The target is the FAD assembly factor SdhE from Alphaproteobacteria: MEAGMSDELETIRRKLRFRSLRRGTKESDLVIGGFADLHLQDLSKEQLRQFEELLDENDQDVLSWVINMTPPPDRFDCGVLEMMRDFKKNL

The starting design is a 63-residue helical minibinder: SALRALAARLGNEEQDRILEEARRLWKEGPLSEEEREEALDVVVEFMEFADEIREERRRRAAQ

Co-folded model of the target and the binder:
């Protein structure tokens, strides 16, 4: 189970890395792509699920939540979003 | 594999262009959900081979 779960997680990480690159604006590439570059290997399965859901949203909405310009929907008031906020502060 | 051999024949800039276009088509193209998942698998594999080839090229340039 653990070996199969580890392979599954790595497959998920590889797909999310691809989805995180080249989002279409300089800001999206730096924040979303940069976060993925630094943190994807460290995210738990639940955090990967949360990140995948964020990637499905409009990039400008995600960016507005990261910089605290607008409040996120409840489902995105989550640890991964807070990690992205910390990442953005240190850019 | 044939995909790895293809990636190895491309320069770094050509690999980037292919990945950029693949992401655009994956995001905005007329693919069904099933087709998107299948395409994603192929593109991820290509990206990984390109990464490996670039690492090898960097090592050779440092000699």
């Amino acid at each position: 189970m653990e070996a199969g779960m580890s392979d599954e997680l790595e497959t998920i990480r590889r797909k999310l890395r691809f989805r995180s690159l080249r989002r279409g604006t300089k800001e999206s590439d730096l924040v979303i792509g940069g976060f993925a570059d630094l943190h994807l290997q460290d995210l738990s399965k639940e955090q990967l699920r949360q990140f995948e859901e964020l990637l499905d949203e409009n990039d400008q909405d995600v960016l507005s939540w990261v910089i605290n310009m607008t409040p996120p929907p409840d489902r995105f008031d989550c640890g991964v979003l807070e990690m992205m906020r910390d990442f953005k502060k240190n850019l | 594999s044939a995909l790895r051999a293809l990636a190895a024949r491309l320069g770094n800039e050509e690999q980037d262009r292919i990945l950029e276009e693949a992401r655009r088509l994956w995001k905005e193209g007329p693919l069904s959900e099933e087709e998107r998942e299948e395409a994603l698998d192929v593109v991820v594999e290509f990206m990984e081979f390109a990464d490996e080839i670039r690492e090898e090229r960097r090592r050779r340039a440092a000699q």

The site on SdhE is a helical stretch bearing R14, K15, R17, F18, R19 and L21, followed by loop residues R22, R23 and G24. It is a strongly basic surface with an aromatic ring in the middle. In the starting complex, binder helix 2 presents E20, R23 and W26, while helix 3 sets L40, V43, V44 and M47 against target F18. Binder E37, D41, E48 and D51 form salt bridges with the surrounding basic residues.

All structures and binding outcomes here are computed predictions, with no affinity measurements behind them. Each trial mutates the template, meaning the best design so far, and is compared with it.

## Trial 1: A22V

Taken alone, A22V is predicted to make the binder hold the target less tightly. Binder A22, on helix 2, only grazes target F18, and with valine there the complex has no reliably modelled arrangement. A β-branched side chain may be awkward in this part of the helix, but there are no new contacts to check that against. The starting design remains the template.

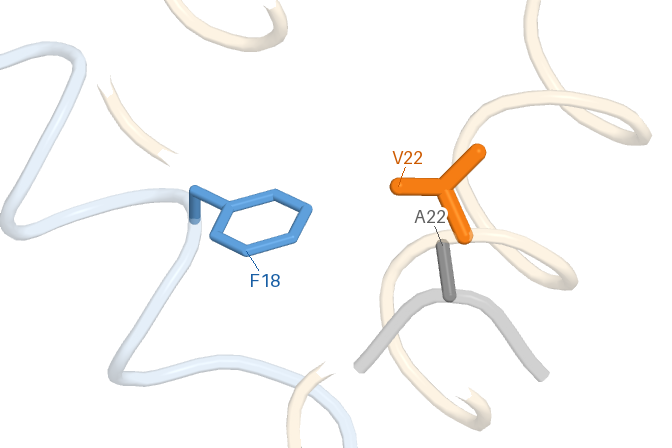
A22V beside target F18, with the old side chain in gray, the new one in orange and target residues in blue. Here and below, any dashes link polar atoms that lie close in one sampled model; a bond that most other predictions lack is treated as absent in the text.

## Trial 2: V44L

Relative to the template, V44L is expected to bind worse. Binder V44, on helix 3, rests against target R14, K15 and F18, whereas the leucine variant cannot be placed on the target with confidence. Leucine is also hydrophobic, so its extra length or different branching is the likelier problem. Valine stays.

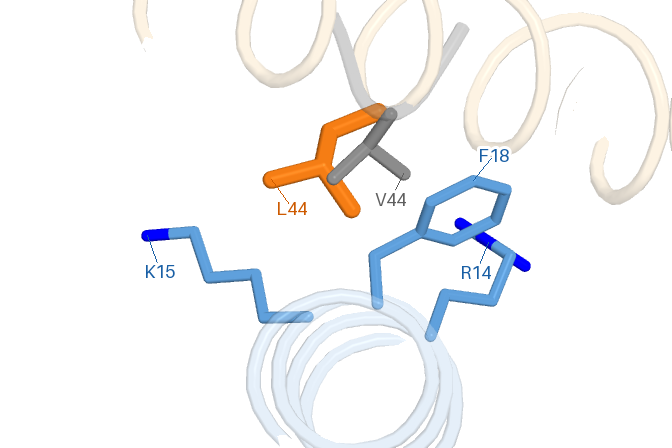
V44L with target R14, K15 and F18.

## Trial 3: V44W

The predicted consequence of V44W is a loss of binding. It puts a large indole where valine fits among target R14, K15 and F18, and again no dependable binding mode emerges. Together with leucine, this suggests limited room at position 44. The template is unchanged.

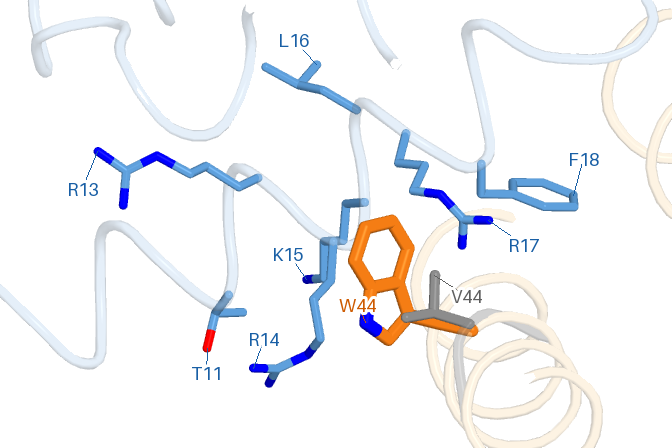
V44W laid onto the template's pose, with nearby target residues including R14, K15, R17 and F18.

## Trial 4: V43G

Carrying V43G, the design is predicted to be a far stronger binder than the template. Binder V43, on helix 3, lies against target F18, and glycine hardly reaches the ring. The gains appear on helix 2, where binder L19 and A22 now contact F18 and binder D16 meets target R22. In exchange, binder E20 loses its salt bridge to target R22, and binder R23 loses its hydrogen bond to the F18 backbone and its contact with target L21.

Glycine usually costs helix stability, but here removing the side chain plausibly lets helix 2 settle more closely around the ring. V43G is carried forward in the new template.

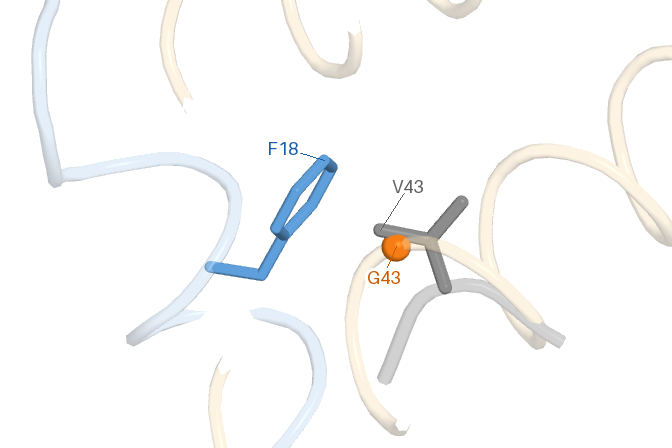
V43G next to target F18.

## Trial 5: G43M

For G43M, the computed affinity is lower than the template's. Methionine restores direct contact with target F18, and binder D41 gains a salt bridge to target K15, but binder M47 loses touch with target L21. Valine and methionine both contact the ring and both rank below glycine, which suggests that bulk here obstructs a better overall fit. Glycine is retained.

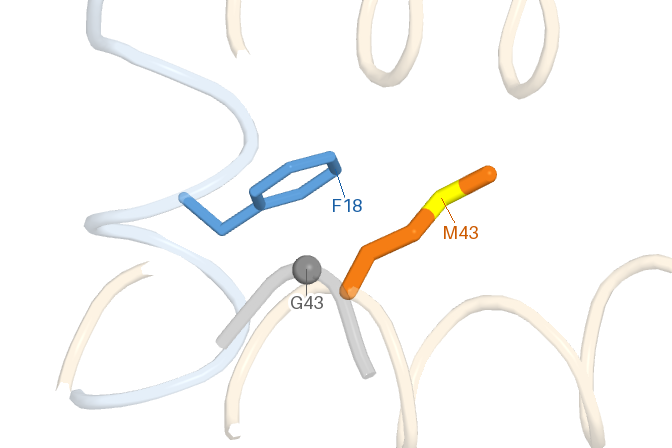
G43M next to target F18.

## Trial 6: E37Q

On its own, E37Q is predicted to loosen binding. Binder E37, on helix 3, forms a salt bridge with target K15, while glutamine makes only glancing contact with that lysine. The two side chains are nearly the same size, so the missing negative charge is the likely cause. The template keeps E37.

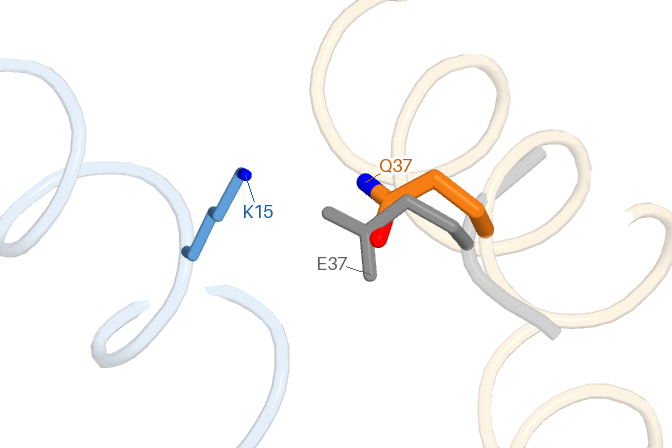
E37Q with target K15.

## Trial 7: M47Q/E48G

Compared with the template, M47Q/E48G is expected to bind far worse. On helix 3, binder M47 contacts target R17, F18 and L21. Glutamine keeps R17 and F18 and hydrogen-bonds to the backbone of target R14 and F18, but lets go of L21. Binder E48 lies along target R14 and forms a salt bridge with it, and glycine does neither.

Helix 2 also shifts its contacts. Binder E20, for example, regains its salt bridge to target R22 as binder D16 parts from that residue. The new polar interactions apparently do not make up for the losses, though this trial cannot divide the blame between the mutations. Neither is kept.

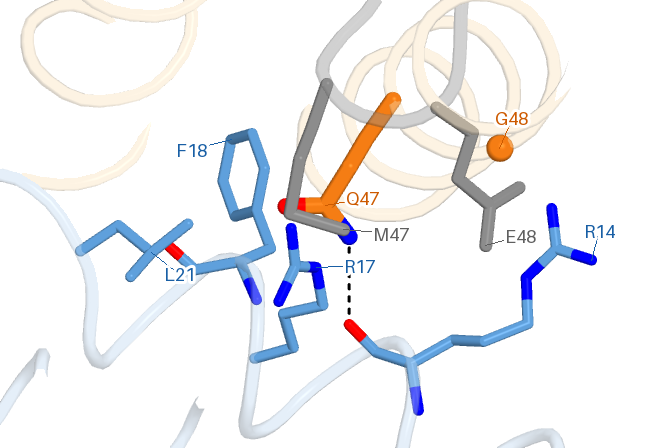
M47Q/E48G with target R14, R17, F18 and L21.

## Trial 8: D51L

D51L makes essentially no difference to predicted binding. Binder D51, further along helix 3, forms a salt bridge with target R17, which leucine only brushes. That ion pair seems to add little, perhaps because water competes well for it, so a salt bridge in a model need not be an important one. With no gain, the template keeps D51.

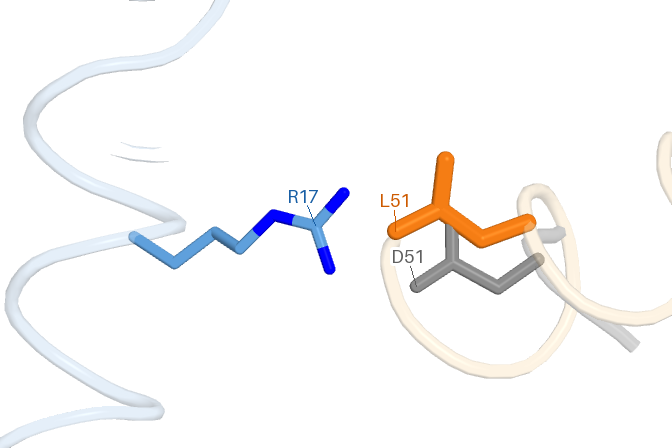
D51L with target R17.

## Trial 9: M47Y

With M47Y, the design is modelled as a much weaker binder than the template. Tyrosine keeps methionine's contacts with target R17 and L21 but loses F18. On helix 2, binder A22 also loses F18, and binder R23 gains contact with target R22 as binder E20 gives it up. The rigid, bulky ring may be disturbing the fit around F18. M47 stays.

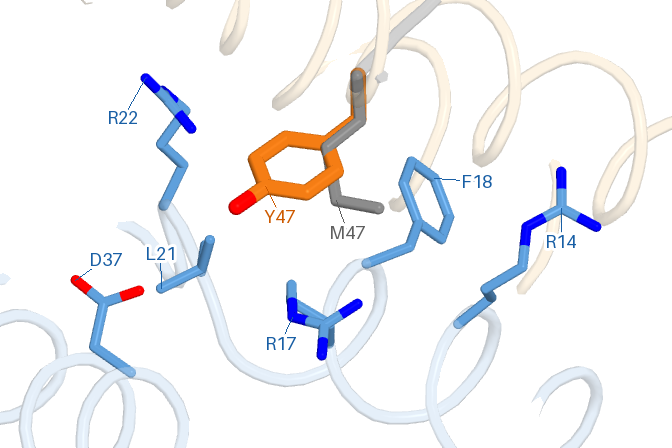
M47Y among target residues including R14, R17, F18, L21 and R22.

## Trial 10: A22V/L40Y

The predicted affinity of A22V/L40Y is far below the template's. Binder residue 22 touches target F18 as either alanine or valine. Binder L40, on helix 3, sits against target K15 and F18, and tyrosine keeps both while also reaching target R19. These contacts do not explain the drop, although crowding near F18 is possible. A22V was unfavorable on an earlier template and L40Y is not tested alone, so their shares are unknown. Both are dropped.

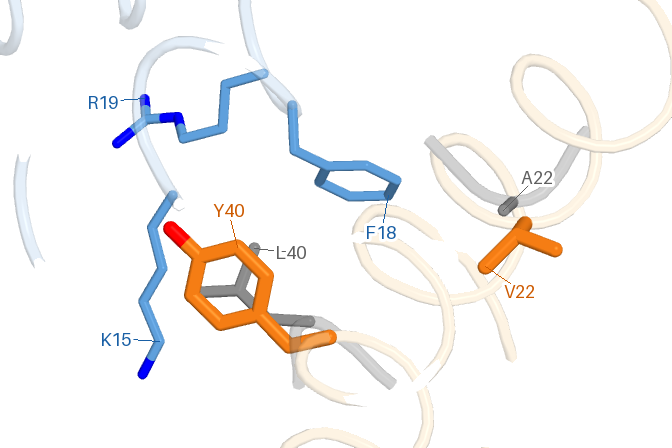
A22V/L40Y with target K15, F18 and R19.

## Trial 11: V44D

Taken alone, the V44D variant is expected to bind much less tightly than the template. Valine's contacts with target R14, K15 and F18 give way to a complex too uncertain to interpret. An acid might look attractive beside arginine and lysine, but this position probably faces their hydrocarbon stems and the phenyl ring, where burying a carboxylate is costly. V44 is retained.

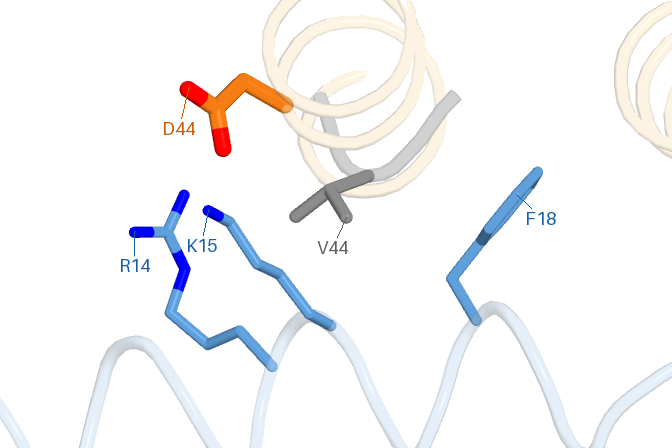
V44D laid onto the template's pose, with target R14, K15 and F18.

## Trial 12: L40K

Relative to the template, L40K is predicted to bind far worse. Leucine gives target K15 and F18 a nonpolar surface to rest on, and the lysine variant finds no convincing position on the target. It likely both weakens that packing and brings a positive charge up to an already basic patch. Leucine stays.

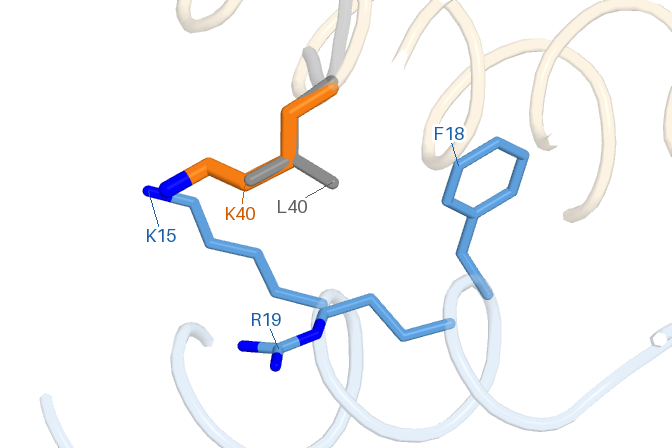
L40K laid onto the template's pose, with target K15, F18 and R19.

## Trial 13: W26K/R54V

For W26K/R54V, the computed result is a large loss of binding. Binder W26, on helix 2, lies against target R19, while binder R54, on helix 3, has no consistent target contact. The double mutant yields no trustworthy complex. Trading an indole for a positive charge beside an arginine is the more obvious suspect, but neither mutation is isolated. The template is unchanged.

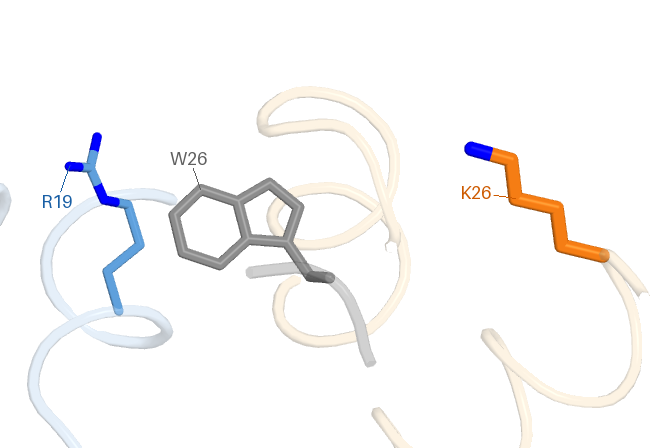
W26K laid onto the template's pose, with target R19.

## Trial 14: M47D

Carrying M47D, the binder is predicted to be far weaker than the template. Methionine spans target R17, F18 and L21, whereas the aspartate variant has no well-defined binding mode. As at position 44, a short charged group seems a poor substitute for nonpolar packing, even with an arginine nearby. M47D is not kept.

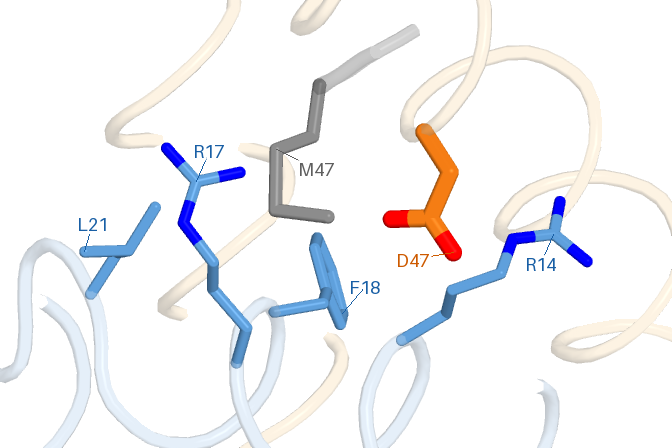
M47D laid onto the template's pose, with target R14, R17, F18 and L21.

## Trial 15: E20I/R23L

The computed affinity of E20I/R23L is higher than the template's. Both positions are on helix 2, facing the target loop. Binder E20 contacts target R22, and isoleucine keeps that contact and adds target G24. Binder R23 lies against target F18, R19 and R23 and hydrogen-bonds to the loop backbone, but its charge sits close to that of target R23. Leucine touches the same side chains with neither the hydrogen bonds nor the charge. Binder L19 also gains contact with target R22.

Less repulsion and broader nonpolar contact could both contribute, so the credit goes to the pair. Both mutations join V43G in the template.

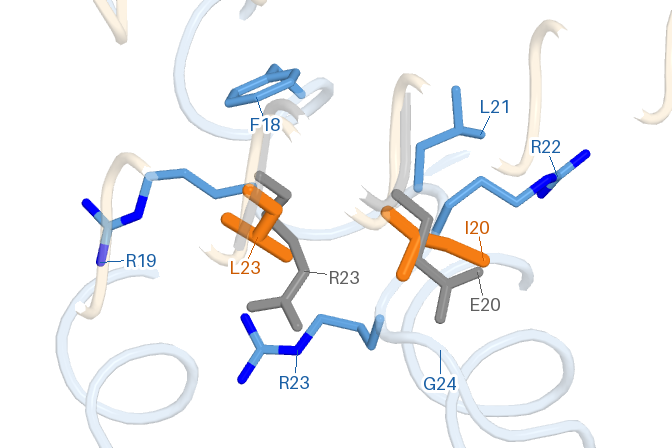
E20I/R23L with target F18, R19, L21, R22, R23 and G24.

## Trial 16: M47V

By itself, M47V is predicted to leave binding about as tight as the template's. Valine keeps methionine's contact with target F18 but no longer reaches R17 or L21, and binder V44 loses its own contact with F18. Read alongside the other variants at 47, this suggests that a modest nonpolar side chain touching F18 matters more than methionine's full reach. The template keeps M47.

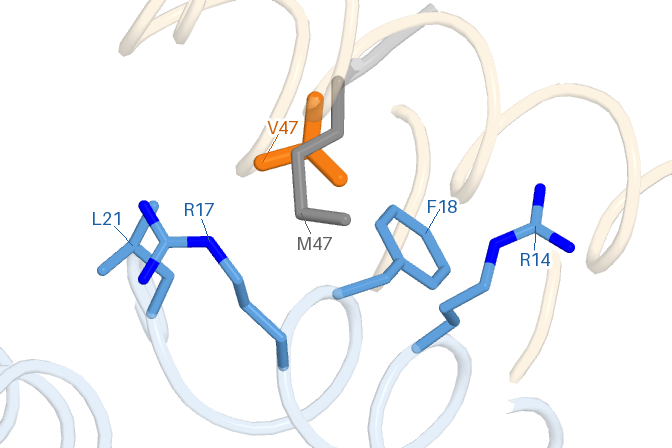
M47V with target R14, R17, F18 and L21.

## Trial 17: E48Q

Against the template, E48Q is expected to bind far worse. Glutamine still lies along target R14 but cannot form glutamate's salt bridge, and binder M47 loses contact with target L21. Since the shape scarcely changes, the charge is probably what counts. That also fits the M47Q/E48G result, without clearing M47Q. E48 stays.

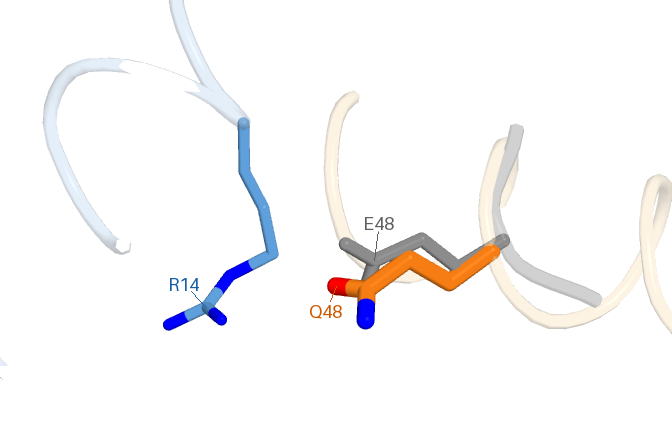
E48Q with target R14.

## The resulting design and what the target wants

The best design overall is E20I/R23L/V43G, predicted to bind far better than the start and with a confidently modelled interface: SALRALAARLGNEEQDRILIEALRLWKEGPLSEEEREEALDVGVEFMEFADEIREERRRRAAQ

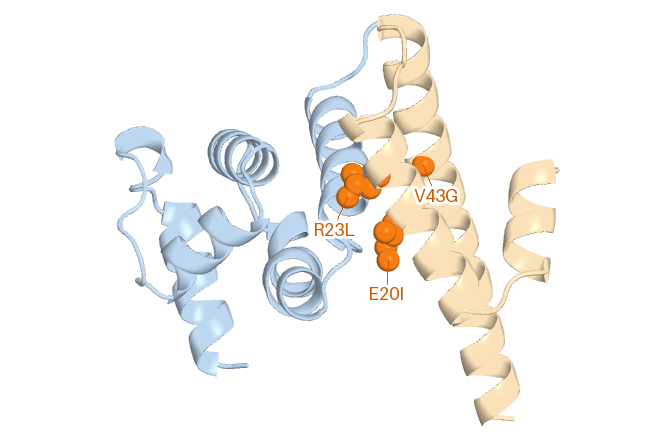
The whole final complex, with the target in pale blue, the binder in pale orange and the side chains that differ from the start as orange spheres.

The predictions favor a close nonpolar fit around target F18, made by binder L19, A22 and L23 on helix 2 and L40, V44 and M47 on helix 3. Of the residues tried, glycine does best at 43, apparently by leaving room, and valine does best at 44. Position 47 accepts methionine or valine. Toward the target loop, the models prefer I20 and L23 together over the charged pair they replace, with W26 retained against target R19.

Around that core, the predictions favor acids at particular places: above all binder E48 opposite target R14, and to a lesser degree E37, although its salt bridge to target K15 does not appear in the final model. Binder D51 can give up its bridge to target R17 at little predicted cost. What the predictions disfavor is extra bulk around F18, neutralizing E48 or E37, lysine at 40, and aspartate at packing positions 44 and 47, however basic the neighboring target surface looks.